Client: My target is a eukaryotic isochorismatase-like domain-containing protein, and my binder is a nanobody.

Target sequence: MTSATVQLPRATALLVIDAQSGFNHGSYKGVASSTPECLPNIAKIIAAFRSALLPIIHIHHHSTNPKSVFHPGTNPDGVQVLPEAAPIPTEPVLIKNVNSGFIGTGLEQLLQDQKITTLVVVGLTTSHCVSTTVRMAGNLGWEVYLLRDATAMYPMPAAPGAPEGVKIFDAKTMHEVALTELHEEFATVVKTEEIILAVEDVGK

Starting nanobody: EVQLVESGGGLVQAGGSLRLSCVASGITISYAALAWYRQPPGNERDWVATISVGQTIYADSVKGRFTVSRDNAKNTLYLQMNSLEPEDTATYYCWDESSNIWGQGTLVTVSS

Folding the sequences together gives this model.
């Protein structure tokens, strides 16, 4: 049965992962993602959390590789937040330089200090920073909802030794496999509209 | 509206120290991702350091000599610069990542 309504406690925070302009630069330029509605849905969920006065935490990637589109020194425009996810002054911005939003950041302490029990996760990319952060959050004991239509993946070359004729996995395949691996084990995969409805009902 | 105002620049001899300040308004400095950049005379801006919640990272050229800190009560970001070298001569800017707002800069001149 899929008729169950998502219900969220007041102790819920939104994590917005790597919604940055570097995904329009370099090798990403002109490459379609798995999820064309991703950024519009990020904007919608941010607006919903703001209206409900629920916490929003932004996590941005700053690469240590000077050739990366996400390196703050060589490409400061690439580390810029995308307009759909622009923070306001009451919303913390955390900087990471590895895939997990928990490593080397204040994220765990911030969530504990605010007594957050539940995380709603959106952002980029499904298989990397989103997956790593969701897996770590689940292992650390947070209840996690992952918004399938507010995260995205890109095409990836097959790893060495792949079966003959297997060269590239398309963006949608990479996205769906990543979501499937996370669902029920680390997070509940849902749609943005299900969470918007739940957020509107918080404390009613 | 975000505003950033740097101060504390000046003339210092090699081996000396300075502390720069960046007073912020329109952001909550304890929550922000902020950076120091510098622009040597006639050159492009170079990244110096970034501070965010729980993390501070530095360019290799300043590691061990420069320290970033913040005073949340004064909503102020600091850059403590020790063991200054003539190559550190530059206009120093603070930058708020989220708003893409820069301060007006403060000049540091390191004489040999």
């Amino acid at each position: 049965m899929t008729s169950a309504t998502v219900q969220l406690p007041r102790a819920t925070a939104l994590l917005v992962i790597d919604a940055q302009s570097g995904f329009n630069h370099g090798s990403y330029k002109g490459v379609a993602s798995s999820t064309p509605e991703c950024l519009p849905n990020i904007a919608k969920i941010i607006a919903a959390f703001r209206s409900a006065l629920l916490p929003i935490i932004h996590i941005h990637h700053h690469s240590t590789n000077p050739k990366s589109v996400f390196h703050p020194g060589t490409n400061p425009d690439g580390v810029q937040v995308l307009p759909e996810a622009a923070p306001i002054p009451t919303e913390p911005v955390l900087i990471k330089n590895v895939n997990s939003g928990f490593i080397g950041t204040g994220l765990e302490q911030l969530l504990q200090d605010q007594k957050i029990t539940t995380l709603v996760v959106v952002g980029l990319t499904t298989s990397h920073c989103v997956s790593t952060t969701v897996r770590m959050a689940g292992n650390l004991g947070w209840e996690v909802y992952l918004l399938r239509d507010a995260t995205a993946m890109y095409p990836m070359p097959a790893a060495p030794g792949a079966p003959e004729g297997v060269k590239i996995f398309d963006a949608k395949t990479m996205h769906e496999v990543a979501l499937t691996e996370l669902h029920e084990e680390f997070a509940t995969v849902v749609k943005t509209e299900e969470i918007i409805l739940a957020v509107e009902d918080v404390g009613k | 509206e975000v505003q950033l105002v740097e101060s504390g620049g000046g003339l210092v001899q090699a081996g000396g120290s300075l502390r720069l300040s960046c007073v912020a308004s329109g952001i909550t400095i304890s929550y922000a991702a902020l950076a120091w950049y510098r622009q040597p005379p006639g050159n492009e801006r170079d990244w110096v350091a970034t501070i965010s919640v729980g993390q501070t990272i530095y360019a290799d050229s300043v590691k061990g000599r420069f320290t970033v800190s913040r005073d949340n009560a004064k909503n102020t970001l600091y850059l403590q610069m020790n063991s200054l070298e003539p190559e550190d001569t530059a206009t120093y800017y603070c930058w708020d990542e989220s708003s893409n707002i820069w301060g007006q800069g403060t000049l540091v001149t390191v004489s040999s």

Where do they meet?

Consultant: The site spans the target's strand residues H60, H62 and V93 to I95, nearby loops including P72 and P87 to P92, and helical residues such as V79 and G106. Numbering runs sequentially along each chain, not by an antibody scheme. All structures and outcomes are computed, not measured, with changes in binding read from how a structure prediction model rates each mutant's interface.

Client: What does A33M do in the nanobody's CDR1?

Consultant: A33 rests against the target's V93 and I95. With methionine, predicted binding is much weaker, and no reliable pose emerges. The long side chain probably cannot fit where a methyl group sits.

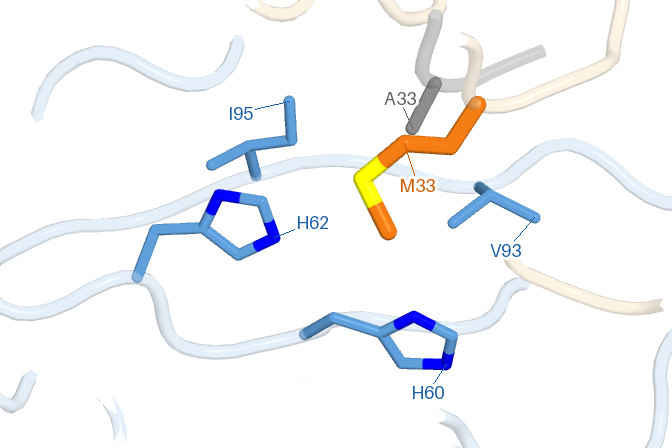
A33M is shown near target H60, H62, V93 and I95, with the old side chain gray, the new one orange and target residues blue. Dashes in these pictures mark polar contacts in a single prediction; a bond that most other predictions lack is treated as absent in the text.

Client: And Y31L, in the same loop?

Consultant: Y31 lies against target T90 and P92 and shares a backbone hydrogen bond with V93. Leucine is superior by the score, so this mutant becomes the parent, the design that further substitutions build on. The same contacts remain, suggesting that a smaller aliphatic group suffices here, though they don't explain the gain.

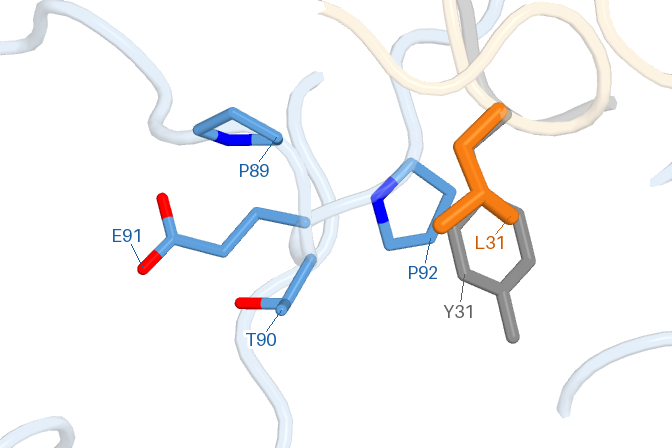
Y31L is shown beside target P89 to P92.

Client: How about S98F in CDR3?

Consultant: S98 sits against target P87. The substitution is computed to be strongly unfavorable. Phenylalanine reaches target A86 as well as P87, but binder T28 loses its hydrogen bond to the target's P89 backbone. The ring may push the binder out of position.

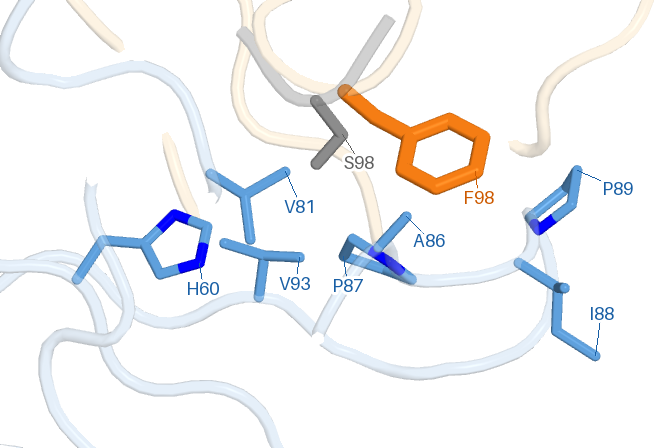
S98F is shown with target residues including A86, P87 and P89.

Client: What happens with L31G/E97R?

Consultant: L31 holds the contacts with target T90, P92 and V93. E97, in CDR3, hydrogen-bonds to target H60 and H62, leans on H60, and bonds through its backbone to Q80. The mutant is far inferior by the score and has no dependable pose. Glycine removes a packing surface, while arginine puts a long positive group beside the histidines. Either could be responsible.

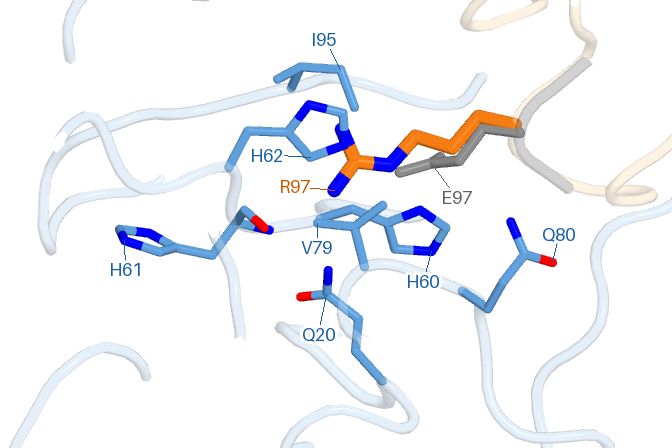
E97R is shown near target H60, H62 and Q80, with the mutant overlaid on the parent's pose.

Client: What about S98Q?

Consultant: Replacing the serine that touches target P87 with glutamine makes predicted binding weaker. Q98 hydrogen-bonds to the P87 backbone, but binder T28 loses its bond to target P89, and binder A33 slips off target V93. As with phenylalanine, a larger residue seems to make a local contact at CDR1's expense.

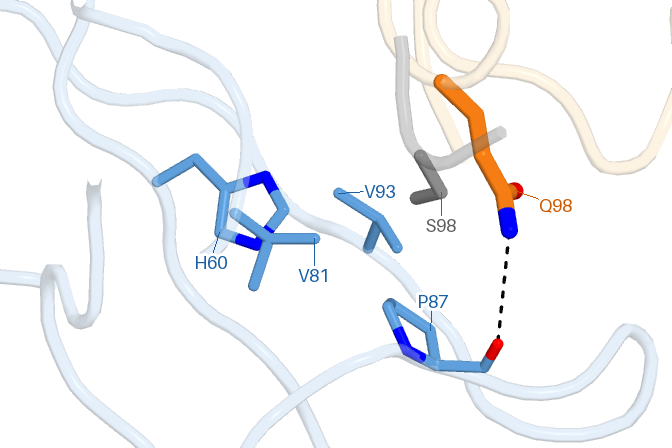
S98Q is shown with target H60, V81, P87 and V93.

Client: How does T28I/I57D fare?

Consultant: T28 in CDR1 bonds to the target's P89 backbone, while I57 in CDR2 only grazes target I95 and N97. The pair is computed to be favorable and becomes the parent. I28 trades the hydrogen bond for packing against P89 and T90, and D57 just brushes N97. Binder T50 now meets target I95, and binder Q55 switches its hydrogen bond from target G104 to N97. Isoleucine plausibly suits the proline surface, and aspartate the polar asparagine, but neither can be credited alone.

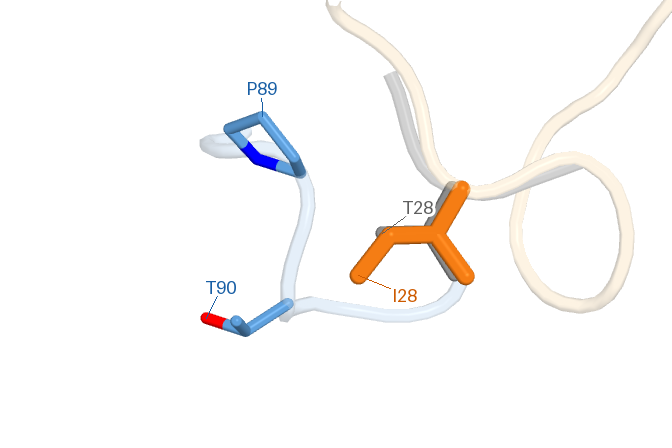
T28I is shown beside target P89 and T90.

Client: And T50P in CDR2?

Consultant: T50 contacts target I95 in this parent. Predicted binding is far weaker with proline, which makes no lasting target contact. Binder S52 also loses its packing on target L94, V53 its backbone bond to target G106, and S98 its contact with target P87. Proline lacks a backbone NH and probably distorts the start of CDR2.

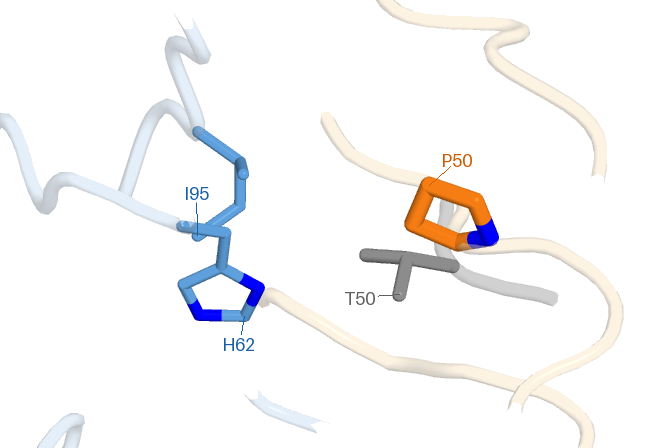
T50P is shown near target H62 and I95.

Client: What does S98G give?

Consultant: It removes the side chain resting on target P87. By the score this mutant is superior, and it takes over as the parent. G98 only skims target V81 and P87, but binder V53 gains packing with target L110, and binder E97 with target H62, although binder Q55 loses its bond to target N97. Less bulk at 98 may let the rest of the interface settle closer.

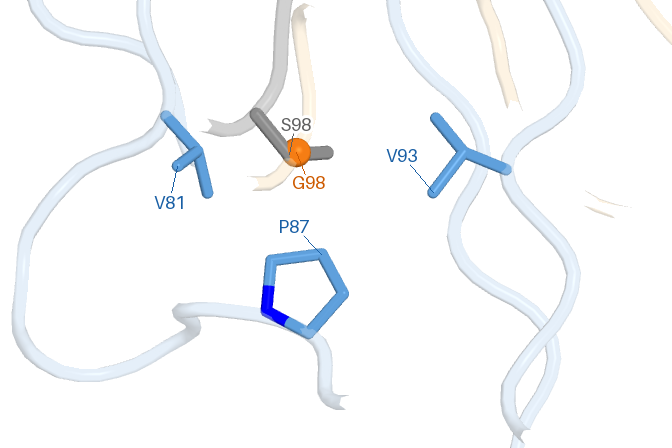
S98G is shown with target V81, P87 and V93.

Client: What about S52V in CDR2?

Consultant: S52 nestles against target L94 and I95 and hydrogen-bonds to the I95 backbone. Valine is computed to be highly unfavorable, leaving no credible pose. It lacks the hydroxyl and adds a branch, so both lost bonding and crowding could matter.

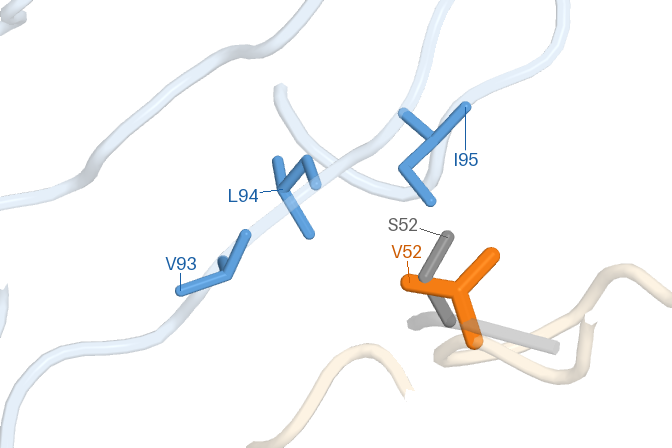
S52V is shown beside target V93, L94 and I95.

Client: And E97V?

Consultant: E97 both packs against and hydrogen-bonds to target H60 and H62. Predicted binding is essentially unchanged, and the parent stays. V97 makes only light contact with those histidines, V93 and I95. Binder Q55 leaves target I95, touches G104 and regains its bond to N97. The histidine bonds appear dispensable, or else that shift offsets their loss.

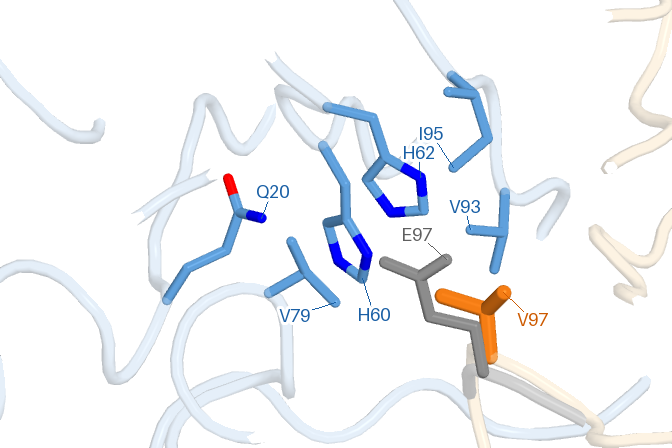
E97V is shown with target residues including H60, H62, V93 and I95.

Client: What comes of S52R/D57K?

Consultant: S52 has its packing and hydrogen bond at target L94 and I95, and D57 now hydrogen-bonds to target N97. This mutant scores as far inferior, with no trustworthy pose. Arginine may be too large for the serine's place, though the charge reversal at 57 could also contribute.

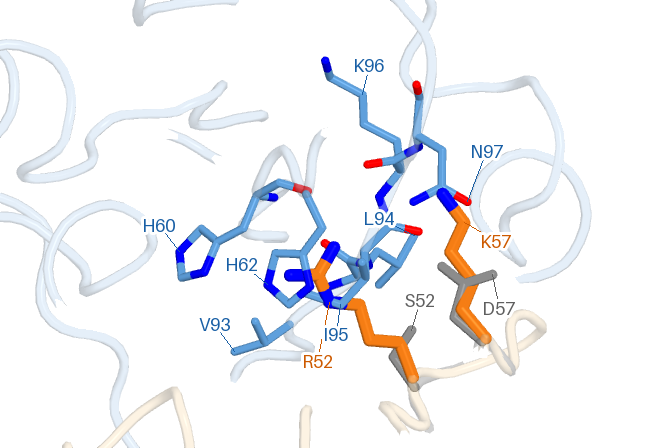
S52R/D57K is shown near target V93 to N97, with the mutant overlaid on the parent's pose.

Client: How about A33L?

Consultant: Leucine replaces the alanine facing target V93 and I95. Predicted binding is again much weaker, and the model finds no convincing pose. Together with methionine, this suggests there is too little room, however well hydrophobic groups match those neighbors.

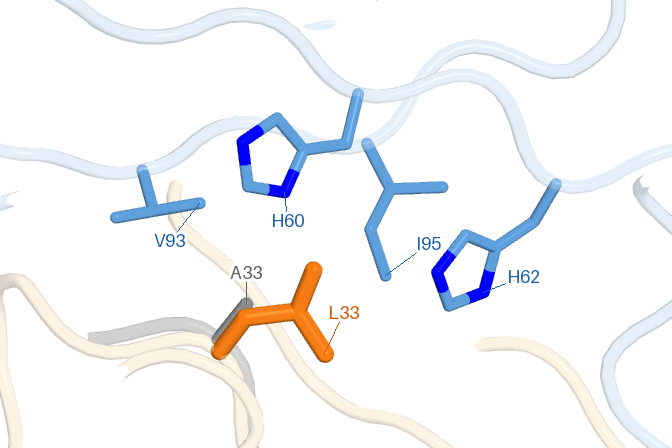
A33L is shown near target H60, H62, V93 and I95.

Client: And I27T/A33G?

Consultant: I27 in CDR1 hardly reaches target P89, while A33 packs against V93 and I95. The combination is computed to be very unfavorable and yields no reliable pose. Glycine may leave a gap or loosen the loop, but threonine could also disturb CDR1, so the cause is unresolved.

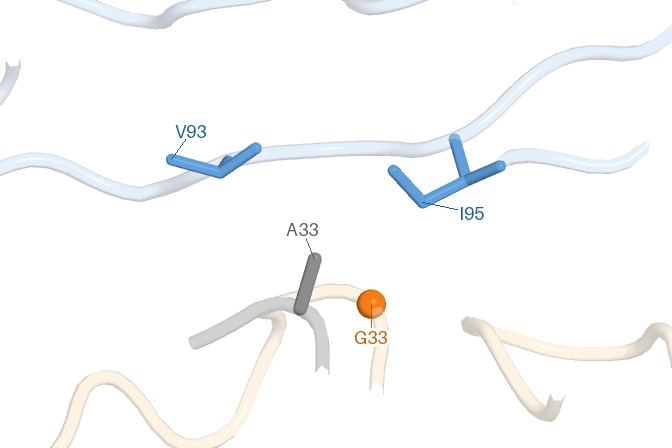
A33G is shown beside target V93 and I95.

Client: What does V53I do in CDR2?

Consultant: V53 touches target L94 and L110 and has a backbone bond to G106. The mutant is about level by the score and isn't carried forward. I53 keeps L94 and the bond, packing against G106 in place of L110, while binder Q55 swaps its contact with target I95 for a bond to N97. This patch seems to accept either branched hydrophobic residue.

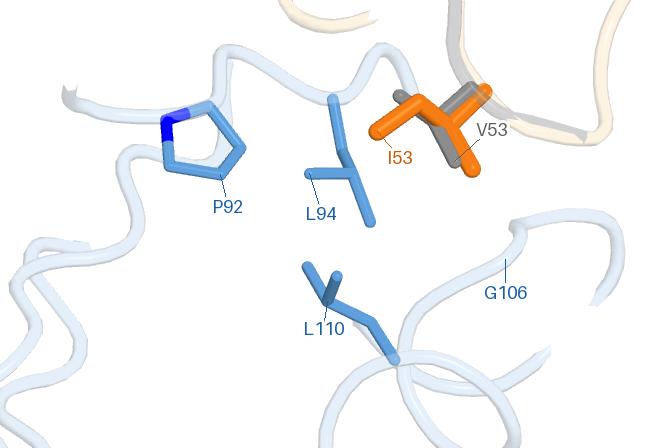
V53I is shown with target P92, L94, G106 and L110.

Client: And T50V?

Consultant: In the current parent, T50 only grazes target H62 and I95. The substitution is computed to be neutral, so the parent is retained. Valine makes the same light contacts, and binder Q55 bonds to target N97. Shape and backbone geometry probably matter more here than the hydroxyl.

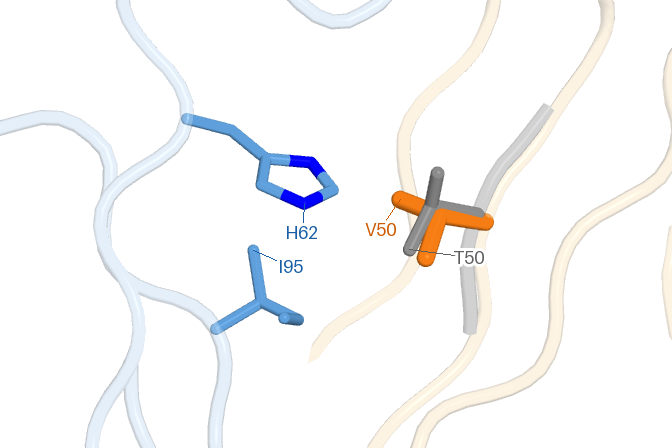
T50V is shown near target H62 and I95.

Client: What about S52T?

Consultant: S52 packs against target L94 and I95 and bonds to the I95 backbone. Even with the hydroxyl retained, predicted binding is far weaker. T52 keeps the I95 packing but loses L94 and the hydrogen bond, and binder Q55 trades target I95 for a bond to N97. The extra methyl likely crowds the strand, consistent with the valine and arginine mutants.

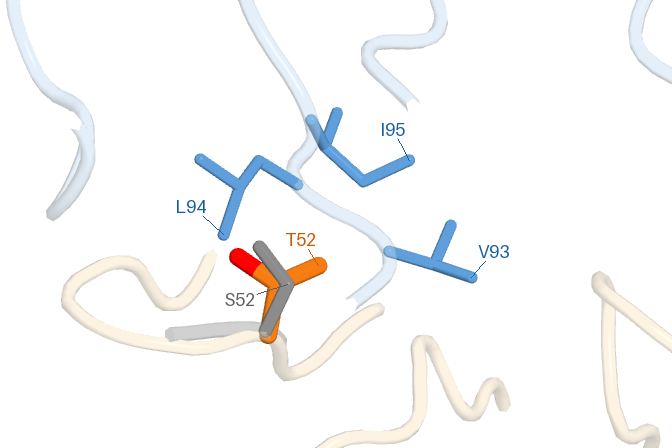
S52T is shown beside target V93, L94 and I95.

Client: Which design comes out best overall?

Consultant: The parent carrying T28I/Y31L/I57D/S98G. Its interface is modelled with confidence, and its predicted binding is much stronger than the starting nanobody's.

Final sequence: EVQLVESGGGLVQAGGSLRLSCVASGIIISLAALAWYRQPPGNERDWVATISVGQTDYADSVKGRFTVSRDNAKNTLYLQMNSLEPEDTATYYCWDEGSNIWGQGTLVTVSS

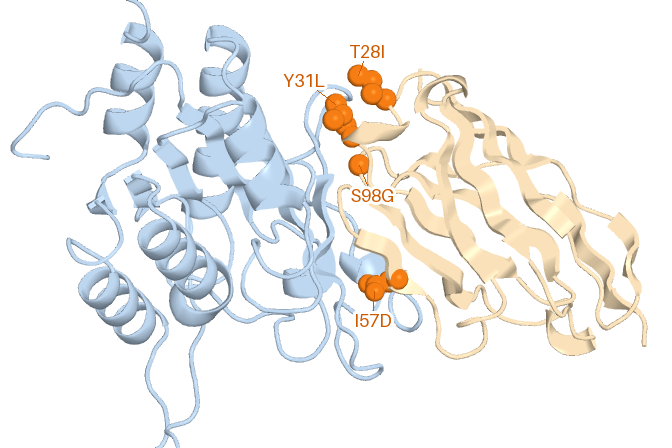
The whole final complex is shown with the target pale blue, the binder pale orange and side chains differing from the start as orange spheres.

Client: So what does this target want from a binder?

Consultant: The predictions favor a close fit along the target's V93 to I95 strand, with alanine at binder position 33 and serine at 52. They favor leucine at 31 against target T90 and P92, valine or isoleucine at 53 against target L94, and glycine at 98 near target P87. Isoleucine at 28 and aspartate at 57 are supported only as a pair. Position 50 accepts threonine or valine, and 97 glutamate or valine. Binder Y37, W47, W95 and N100 add contacts around target P72, V79 and Q80, though their importance is untested.

The predictions argue against larger residues at binder positions 33, 52 and 98, proline at 50, and the combinations L31G/E97R, S52R/D57K and I27T/A33G.